Client: The target is bacteriohemerythrin from Bacteroidales.

Target sequence: MKIVEWSPKYSVSIKSIDDDHIKLLNTINKLFDSISKGKANAVIYDILNELEQYSNFHFNREETFFRQTNYPESVEHIKEHEAFKQKIQEIKKEVSDNKSIAIPELLGFLSSWLKDHIANSDKAYEEHFKKHGVV

Starting binder: DEKDEAAKRYLKEAIALLRRLISQFASRPKGLRSKDKRERYKKGYIQIADMLIDQAEDIKEESGDDEFYDEAIRKLRALKREVKRIQ

Folding the sequences together gives this model.
Amino acid sequence: MKIVEWSPKYSVSIKSIDDDHIKLLNTINKLFDSISKGKANAVIYDILNELEQYSNFHFNREETFFRQTNYPESVEHIKEHEAFKQKIQEIKKEVSDNKSIAIPELLGFLSSWLKDHIANSDKAYEEHFKKHGVV
Amino acid sequence: DEKDEAAKRYLKEAIALLRRLISQFASRPKGLRSKDKRERYKKGYIQIADMLIDQAEDIKEESGDDEFYDEAIRKLRALKREVKRIQ
Repeated sequence: MKIVEWSPKYSVSIKSIDDDHIKLLNTINKLFDSISKGKANAVIYDILNELEQYSNFHFNREETFFRQTNYPESVEHIKEHEAFKQKIQEIKKEVSDNKSIAIPELLGFLSSWLKDHIANSDKAYEEHFKKHGVV
Repeated sequence: DEKDEAAKRYLKEAIALLRRLISQFASRPKGLRSKDKRERYKKGYIQIADMLIDQAEDIKEESGDDEFYDEAIRKLRALKREVKRIQ
């Protein structure tokens, strides 16, 4: 069961980055499917590990390109990356401490990340990367 | 066409699930006493609804004007209002 479909608005016309975005969509849909089946607690560790891997690969890729191209908005963009990583670590700690977590909060956070970061902040660097030869 | 019918099925199923989750949340008054946790649930449901509204708007723009998508958006906006009223 899916809650999000791929859309051109998630593309920044760079295959490696678009592949990262597709991985995120798949993880979001996996979480949604688990909620719909009443099995979110059984997969929550796998979901959090996938999100951590996504953030490590995707943010490092973008931040490397920011440095290579001298992207003017890199400082503000990196702050959004740090906030994402901080949120994931907070939820991991709650799960590790055997605390009850609000599963809809995680899905909602990821939904807003897709809308506000992927489709907006990442889209904003598309022309800059293209101008500086990132493909 | 087939893509339009698949898109309508997807939205219908997603909205139905969101409605069930919100209804289950609303029916547990004594089990969710932490204001912080209740607000975290409510924020999550609103964010999910907003993302679905964006998806419905995108599909409507690509598929052409269809009352189904307008109704889906109205339902999602009504669900957001319902969530905001939950104490």

Consultant: Every structure and binding outcome here is computed, not measured.

Client: Would Q47E strengthen the binder's grip?

Consultant: No, predicted binding stays roughly where it was. On the binder's second helix, Glu47 lies against the target's Gly108 and Ser112 and hydrogen-bonds to Ser112 and the Phe109 backbone, just as Gln47 does. The similar shape seems to suffice, so the starting design remains the reference.

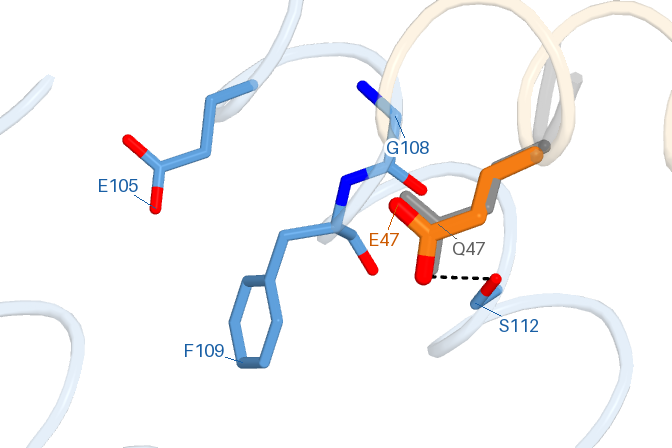
Q47E beside target Gly108, Phe109 and Ser112, with the old side chain gray, the new one orange and target residues blue. Throughout, dashed lines are the polar contacts of just the one model drawn; the text counts only contacts that most of the models share.

Client: Would Y10M disrupt binding?

Consultant: No, it enhances predicted binding, and this variant becomes the reference. In the binder's first helix, Tyr10 touches the target's Ile3 and Glu5, while Met10 also reaches Lys2 and Val4. A flexible, nonpolar chain may follow this N-terminal loop better than a rigid ring.

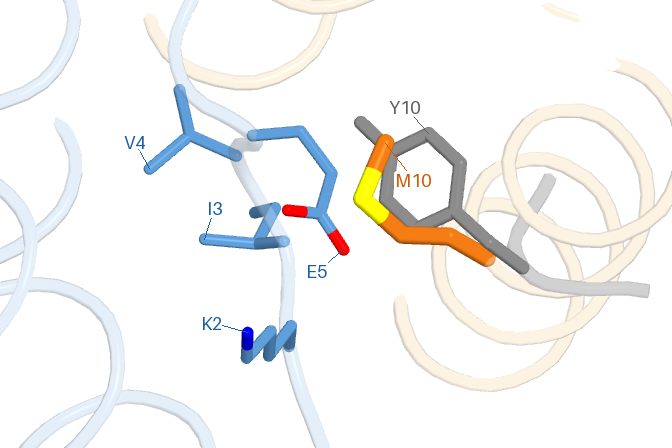
Y10M beside target Lys2, Ile3, Val4 and Glu5.

Client: With Q47W/D54N, would the complex be more or less stable?

Consultant: Much less stable in the model. Binder Trp47 gives up glutamine's hydrogen bonds and meets the target's Val4 and Leu114 instead. Further along that helix, Asn54 loses aspartate's contact with target Lys115, and binder Met10 loses most of its loop packing. The bulky ring may unseat the helix, but either replacement could contribute.

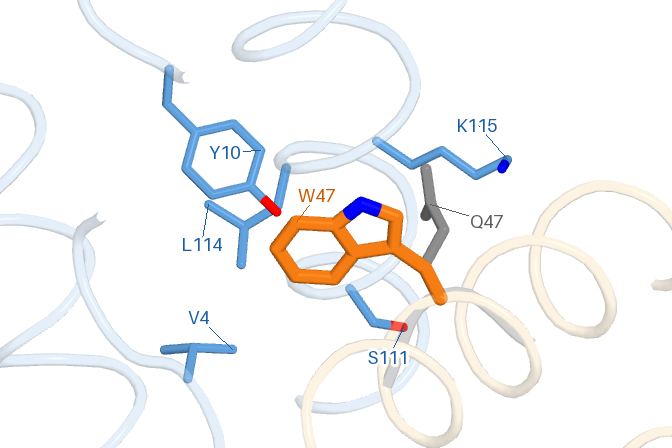
Q47W near target Val4 and Leu114, with the old binder laid onto the new pose.

Client: Estimate whether Y41M improves, impairs or maintains binding.

Consultant: It likely maintains predicted binding, so the reference stands. Binder Tyr41, in the second helix, rests on the target's Ala102 and Pro104. Met41 keeps Pro104 and trades Ala102 for Ile101, suggesting that this nonpolar patch needs no aromatic ring.

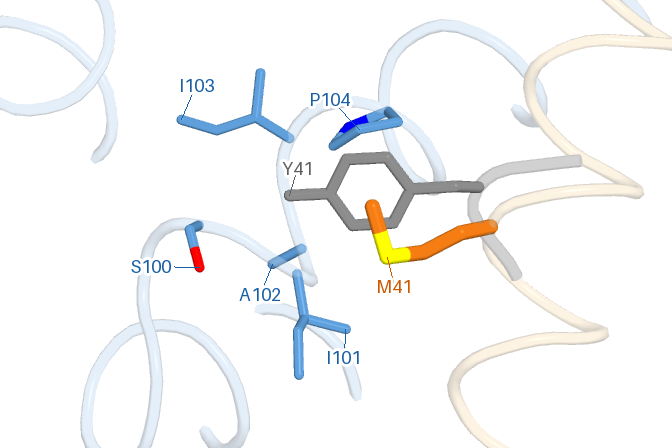
Y41M beside target Ile101, Ala102 and Pro104.

Client: Would G44I tighten the grip?

Consultant: No, the predicted grip is far weaker. Binder Gly44, in the second helix, only grazes the target's Pro104, Glu105 and Gly108. With isoleucine, no reliable bound arrangement emerges. The helices probably approach too closely here to admit a branched side chain.

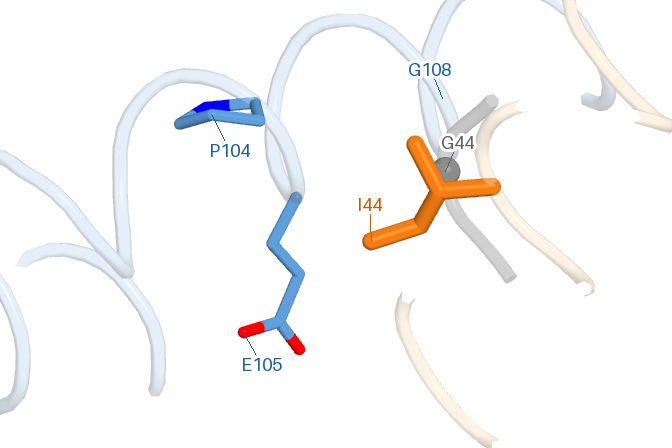
G44I with target Pro104, Glu105 and Gly108.

Client: Would E13R/L17F disrupt binding?

Consultant: No, modelled binding looks undisturbed, and the reference stays. In the binder's first helix, Arg13 leans on target Met1, which glutamate hardly reaches. Phe17 keeps leucine's contact with target Phe32 and exchanges Ser36 for Ile35 and Leu107. Binder Leu21 loses Ile35, however, and binder Arg40 sits near the like-charged target Lys87, so gains and losses may cancel.

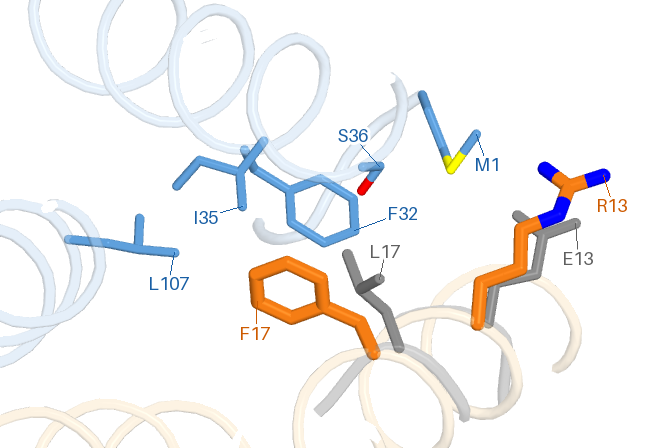
E13R/L17F beside target Met1, Phe32, Ile35, Ser36 and Leu107.

Client: Would K37Q make the complex more or less stable?

Consultant: About equally stable, by prediction, so it is not kept. Lys37, in the binder's second helix, hydrogen-bonds to the backbone of Ser100 in a target loop. Gln37 does the same, so that bond apparently needs no charge.

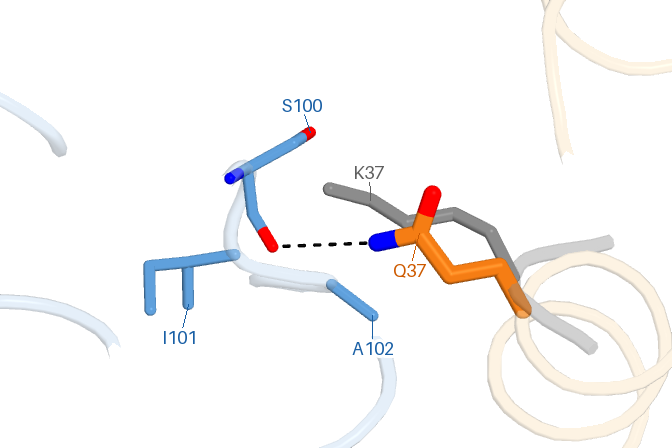
K37Q beside target Ser100, Ile101 and Ala102.

Client: Does E13K improve, impair or maintain binding?

Consultant: It is expected to maintain binding, leaving the reference unchanged. Binder Lys13 settles against target Met1, which Glu13 only brushes. A contact with the chain's probably mobile tip seems worth little, and reversing the charge makes no evident difference.

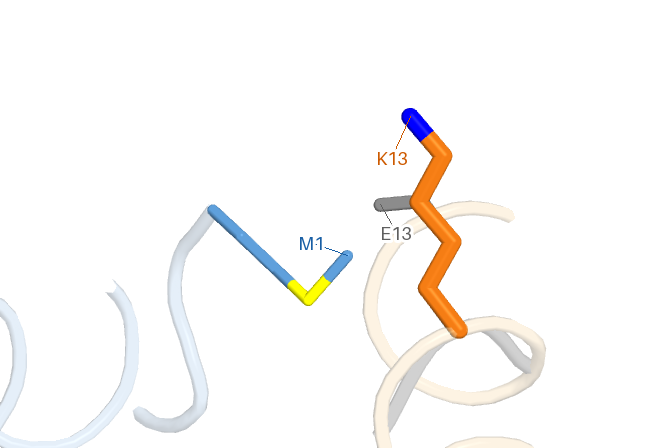
E13K beside target Met1.

Client: Would L21F/I48T strengthen the grip?

Consultant: No, it greatly weakens the predicted grip. In the binder's first helix, Phe21 adds target Pro104 to leucine's contact with Ile35. In the second, Thr48 keeps target Leu107 but replaces isoleucine's packing on Gly108 with a hydrogen bond to its backbone. The binder shifts, and its Met10 loses most of the target's N-terminal loop. New contacts seem not to repay that displacement, though this variant cannot separate the replacements.

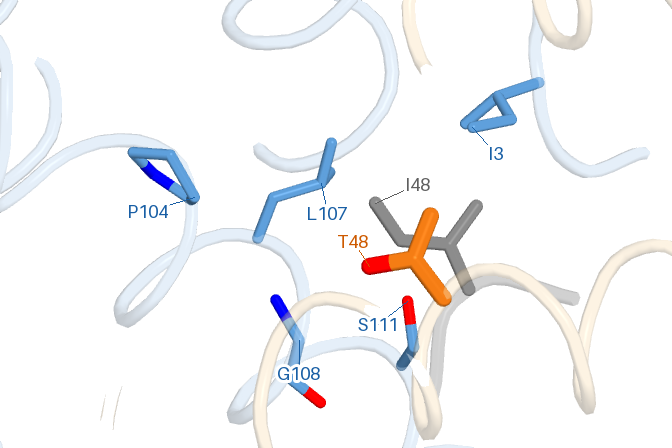
I48T beside target Leu107 and Gly108.

Client: Would L17S/Y41E disrupt binding?

Consultant: Yes, predicted binding suffers. Binder Ser17 still touches target Phe32, reaches Met1 and hydrogen-bonds to Ser36, while binder Glu41 keeps tyrosine's partners, target Ala102 and Pro104. Elsewhere, the binder's Lys37 and Gln47 lose their bonds to the target backbone, and its Arg40 loses a salt bridge to target Glu94. Both replacements put more polar groups on largely nonpolar surfaces, so either could be responsible.

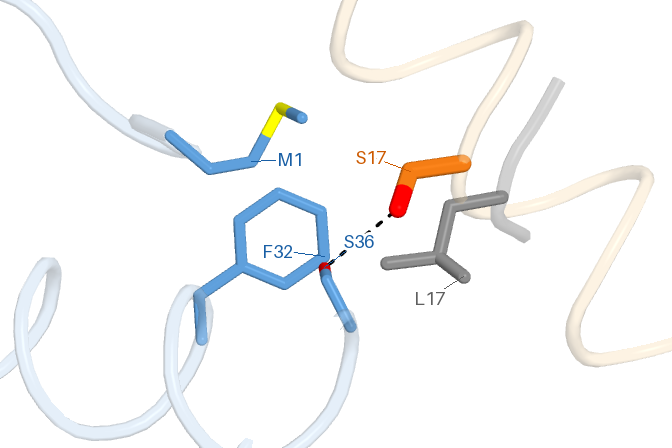
L17S beside target Met1, Phe32 and Ser36.

Client: With I48T alone, is the complex more or less stable?

Consultant: About equally stable in the model, and the reference holds. Binder Thr48 keeps target Leu107 and lets go of Gly108, so a smaller branched residue seems adequate. This points to Phe21, or the combination, as the trouble in L21F/I48T.

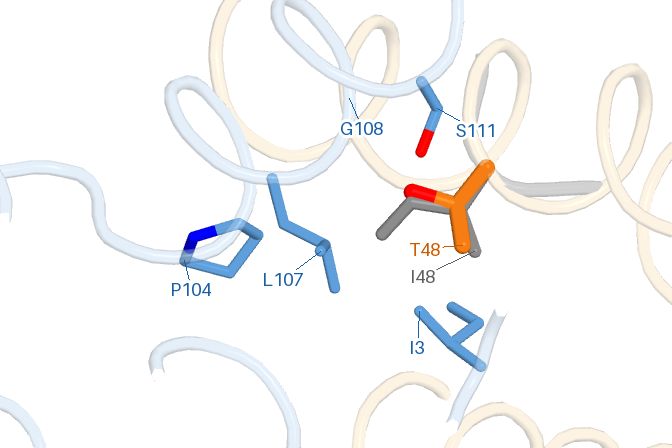
I48T beside target Leu107 and Gly108.

Client: Estimate whether M10F improves, impairs or maintains binding.

Consultant: It likely impairs predicted binding. Binder Phe10 keeps the target's Lys2 and Ile3 but loses Val4 and Glu5, and a new salt bridge from binder Asp54 to target Lys115 does not compensate. With both aromatic residues trailing methionine, flexibility seems to count for more than hydrophobicity alone.

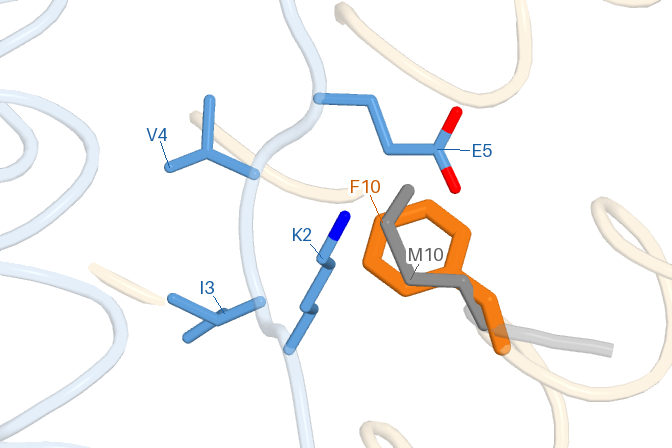
M10F beside target Lys2, Ile3, Val4 and Glu5.

Client: Would R40Y/D58N strengthen the grip?

Consultant: No, the computed grip is much weaker. In the binder's second helix, Arg40 forms salt bridges with target Glu94 and Glu105, and Asp58 with target Lys9. Tyr40 still touches Glu105 and hydrogen-bonds to target Lys87, while Asn58 scarcely reaches Lys9. Binder Met10 also loses part of its packing. Removing complementary charges at both ends of the helix may loosen it, but neither replacement can be singled out.

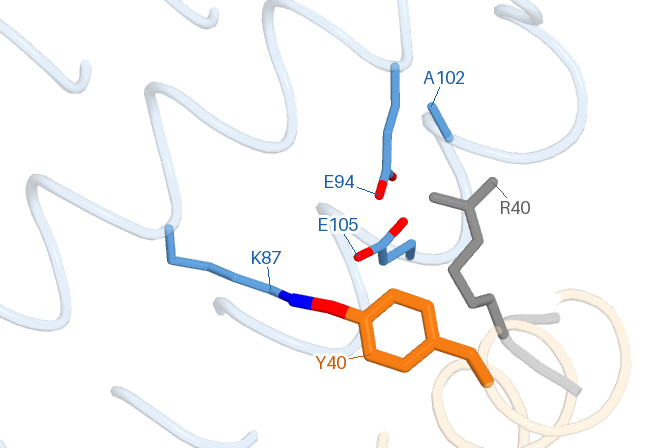
R40Y beside target Lys87, Glu94 and Glu105.

Client: Would R40K disrupt binding?

Consultant: No, predicted binding looks undisturbed, and the reference stays. Binder Lys40 lies against target Glu105 without either of arginine's salt bridges. Those bridges therefore seem dispensable, at least while a positive charge remains near the acidic patch.

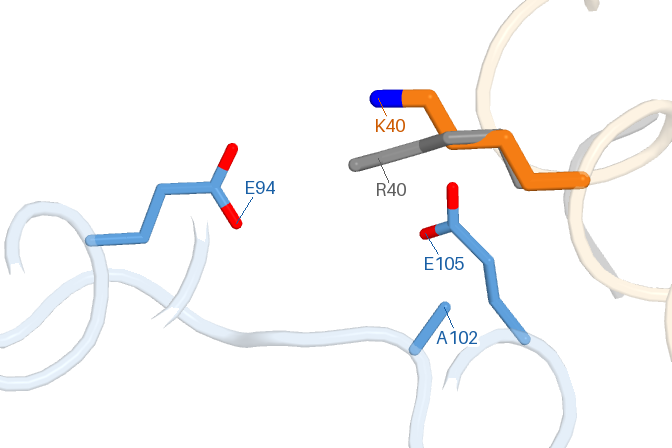
R40K beside target Glu94 and Glu105.

Client: Would K37A/Y41Q leave the complex more or less stable?

Consultant: About equally stable as modelled, so neither is carried forward. Binder Ala37 cannot make lysine's hydrogen bond to target Ser100, and binder Gln41 leaves tyrosine's partners, Ala102 and Pro104. Both now touch target Ile101, suggesting that this loop accepts varied contacts.

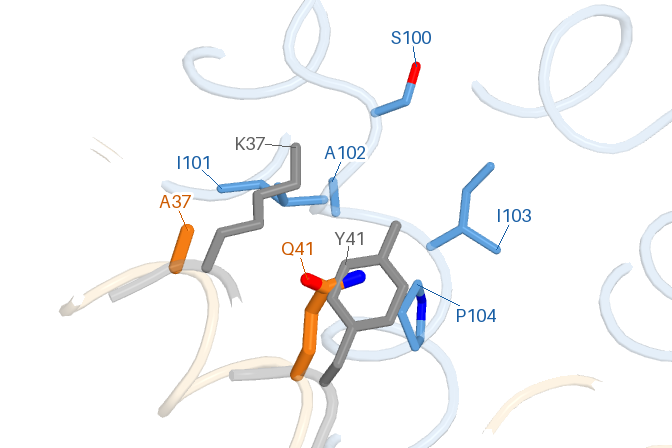
K37A/Y41Q beside target Ser100, Ile101, Ala102 and Pro104.

Client: Does Y41M/M51F improve, impair or maintain binding?

Consultant: It likely improves predicted binding, and this variant becomes the reference. Binder Met41 covers target Ala102 and Pro104 as tyrosine does. In the same helix, Phe51 keeps methionine's contacts with target Ile3 and Ser111 and adds Val4 and Leu114, although binder Gln47 and Gln55 lose some packing. Since Y41M alone changes little, the gain probably comes from the ring filling a hydrophobic hollow between the target's N-terminal loop and its helix.

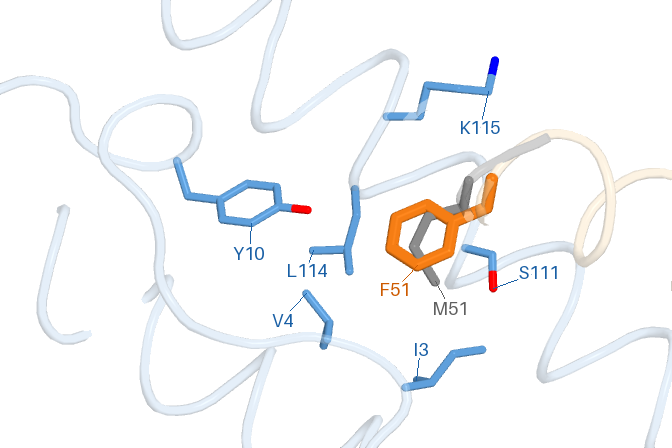
M51F beside target Ile3, Val4, Ser111 and Leu114.

Client: Would R38I/E82K strengthen the grip?

Consultant: No, predicted binding stays about level, and the reference stands. Binder positions 38 and 82, in the second and third helices, make no lasting contact with the target before or after. Binder Gln47 regains its packing on target Ser112, without evident benefit.

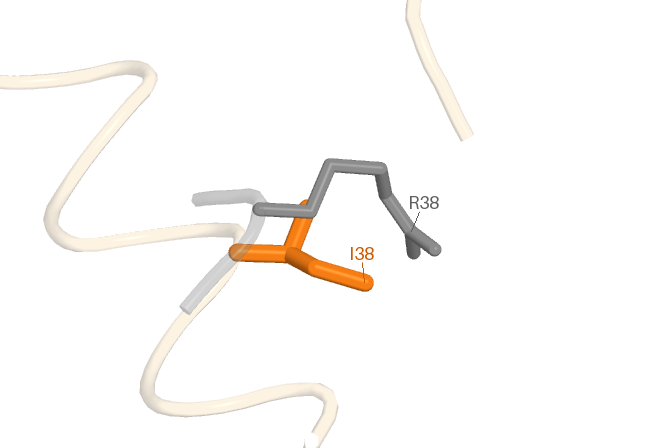
R38I, with no target residue close enough to be drawn.

Client: Would R20K/L76A disrupt binding?

Consultant: No, modelled binding looks undisturbed, and neither is kept. In the binder's first helix, Arg20 just grazes target Ser36, and Lys20 has no steady partner. Nor does leucine or alanine at 76, in the third helix. Small changes elsewhere may offset each other, as binder Ala14 gains target Phe32 and binder Met41 loses target Ala102.

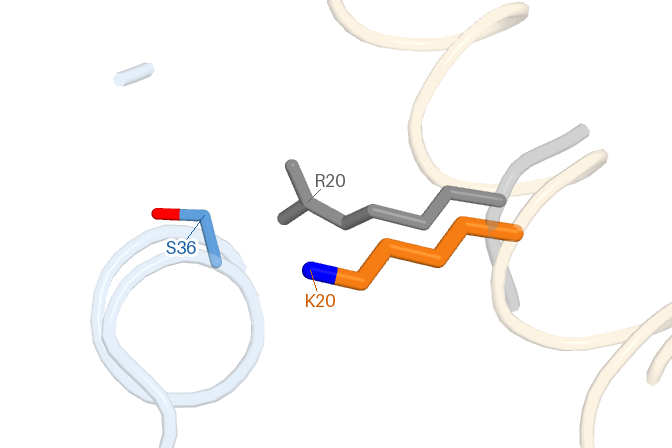
R20K near target Ser36.

Client: With R38I alone, is the complex more or less stable?

Consultant: About equally stable in the prediction, so the reference is unchanged. Neither arginine nor isoleucine at binder position 38 engages the target, which probably explains why such different chemistry matters so little.

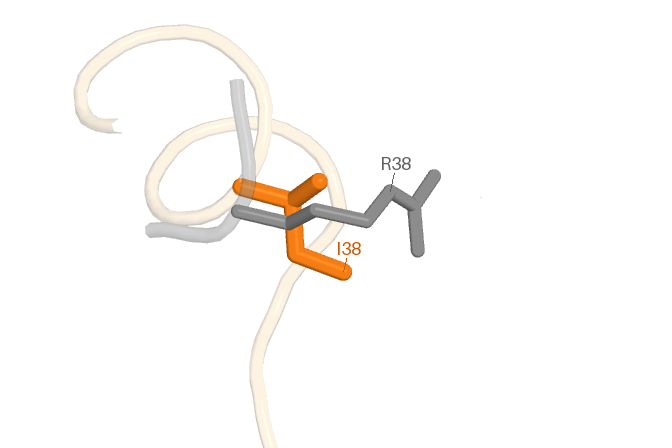
R38I, with no target residue near enough to be shown.

Client: Which design is best overall?

Consultant: The one carrying Y10M/Y41M/M51F. It is predicted to bind far better than the starting design, and its interface is modelled with confidence.

Final binder: DEKDEAAKRMLKEAIALLRRLISQFASRPKGLRSKDKRERMKKGYIQIADFLIDQAEDIKEESGDDEFYDEAIRKLRALKREVKRIQ

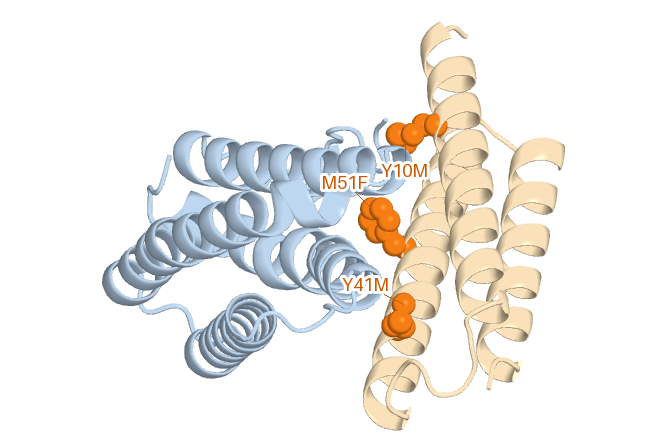
The final complex, with the target pale blue, the binder pale orange and the side chains that differ from the start as orange spheres.

Client: What does this target want from a binder?

Consultant: The predictions favor well-fitted nonpolar packing around the target's Ile3 and Val4: a flexible methionine at binder position 10, and a phenylalanine at 51 that also reaches target Leu114. The binder's Leu17 and Leu21 cover the target's Phe32 and Ile35, and its Ile48 covers Leu107, where threonine also serves. The models prefer glycine at binder position 44 and accept glutamine or glutamate at 47 for hydrogen bonding. They also support keeping a positive residue at 40, facing the target's glutamates, and aspartates at 54 and 58, facing its lysines, though the evidence for those charges comes from paired replacements. Binder positions 13, 37, 38 and 41 tolerate some variety.

The predictions argue against bulk at binder position 44 and aromatic rings at 10. With less certainty, since these appear only in pairs, they also discourage tryptophan at 47, phenylalanine at 21, tyrosine at 40, and serine at 17 together with glutamate at 41.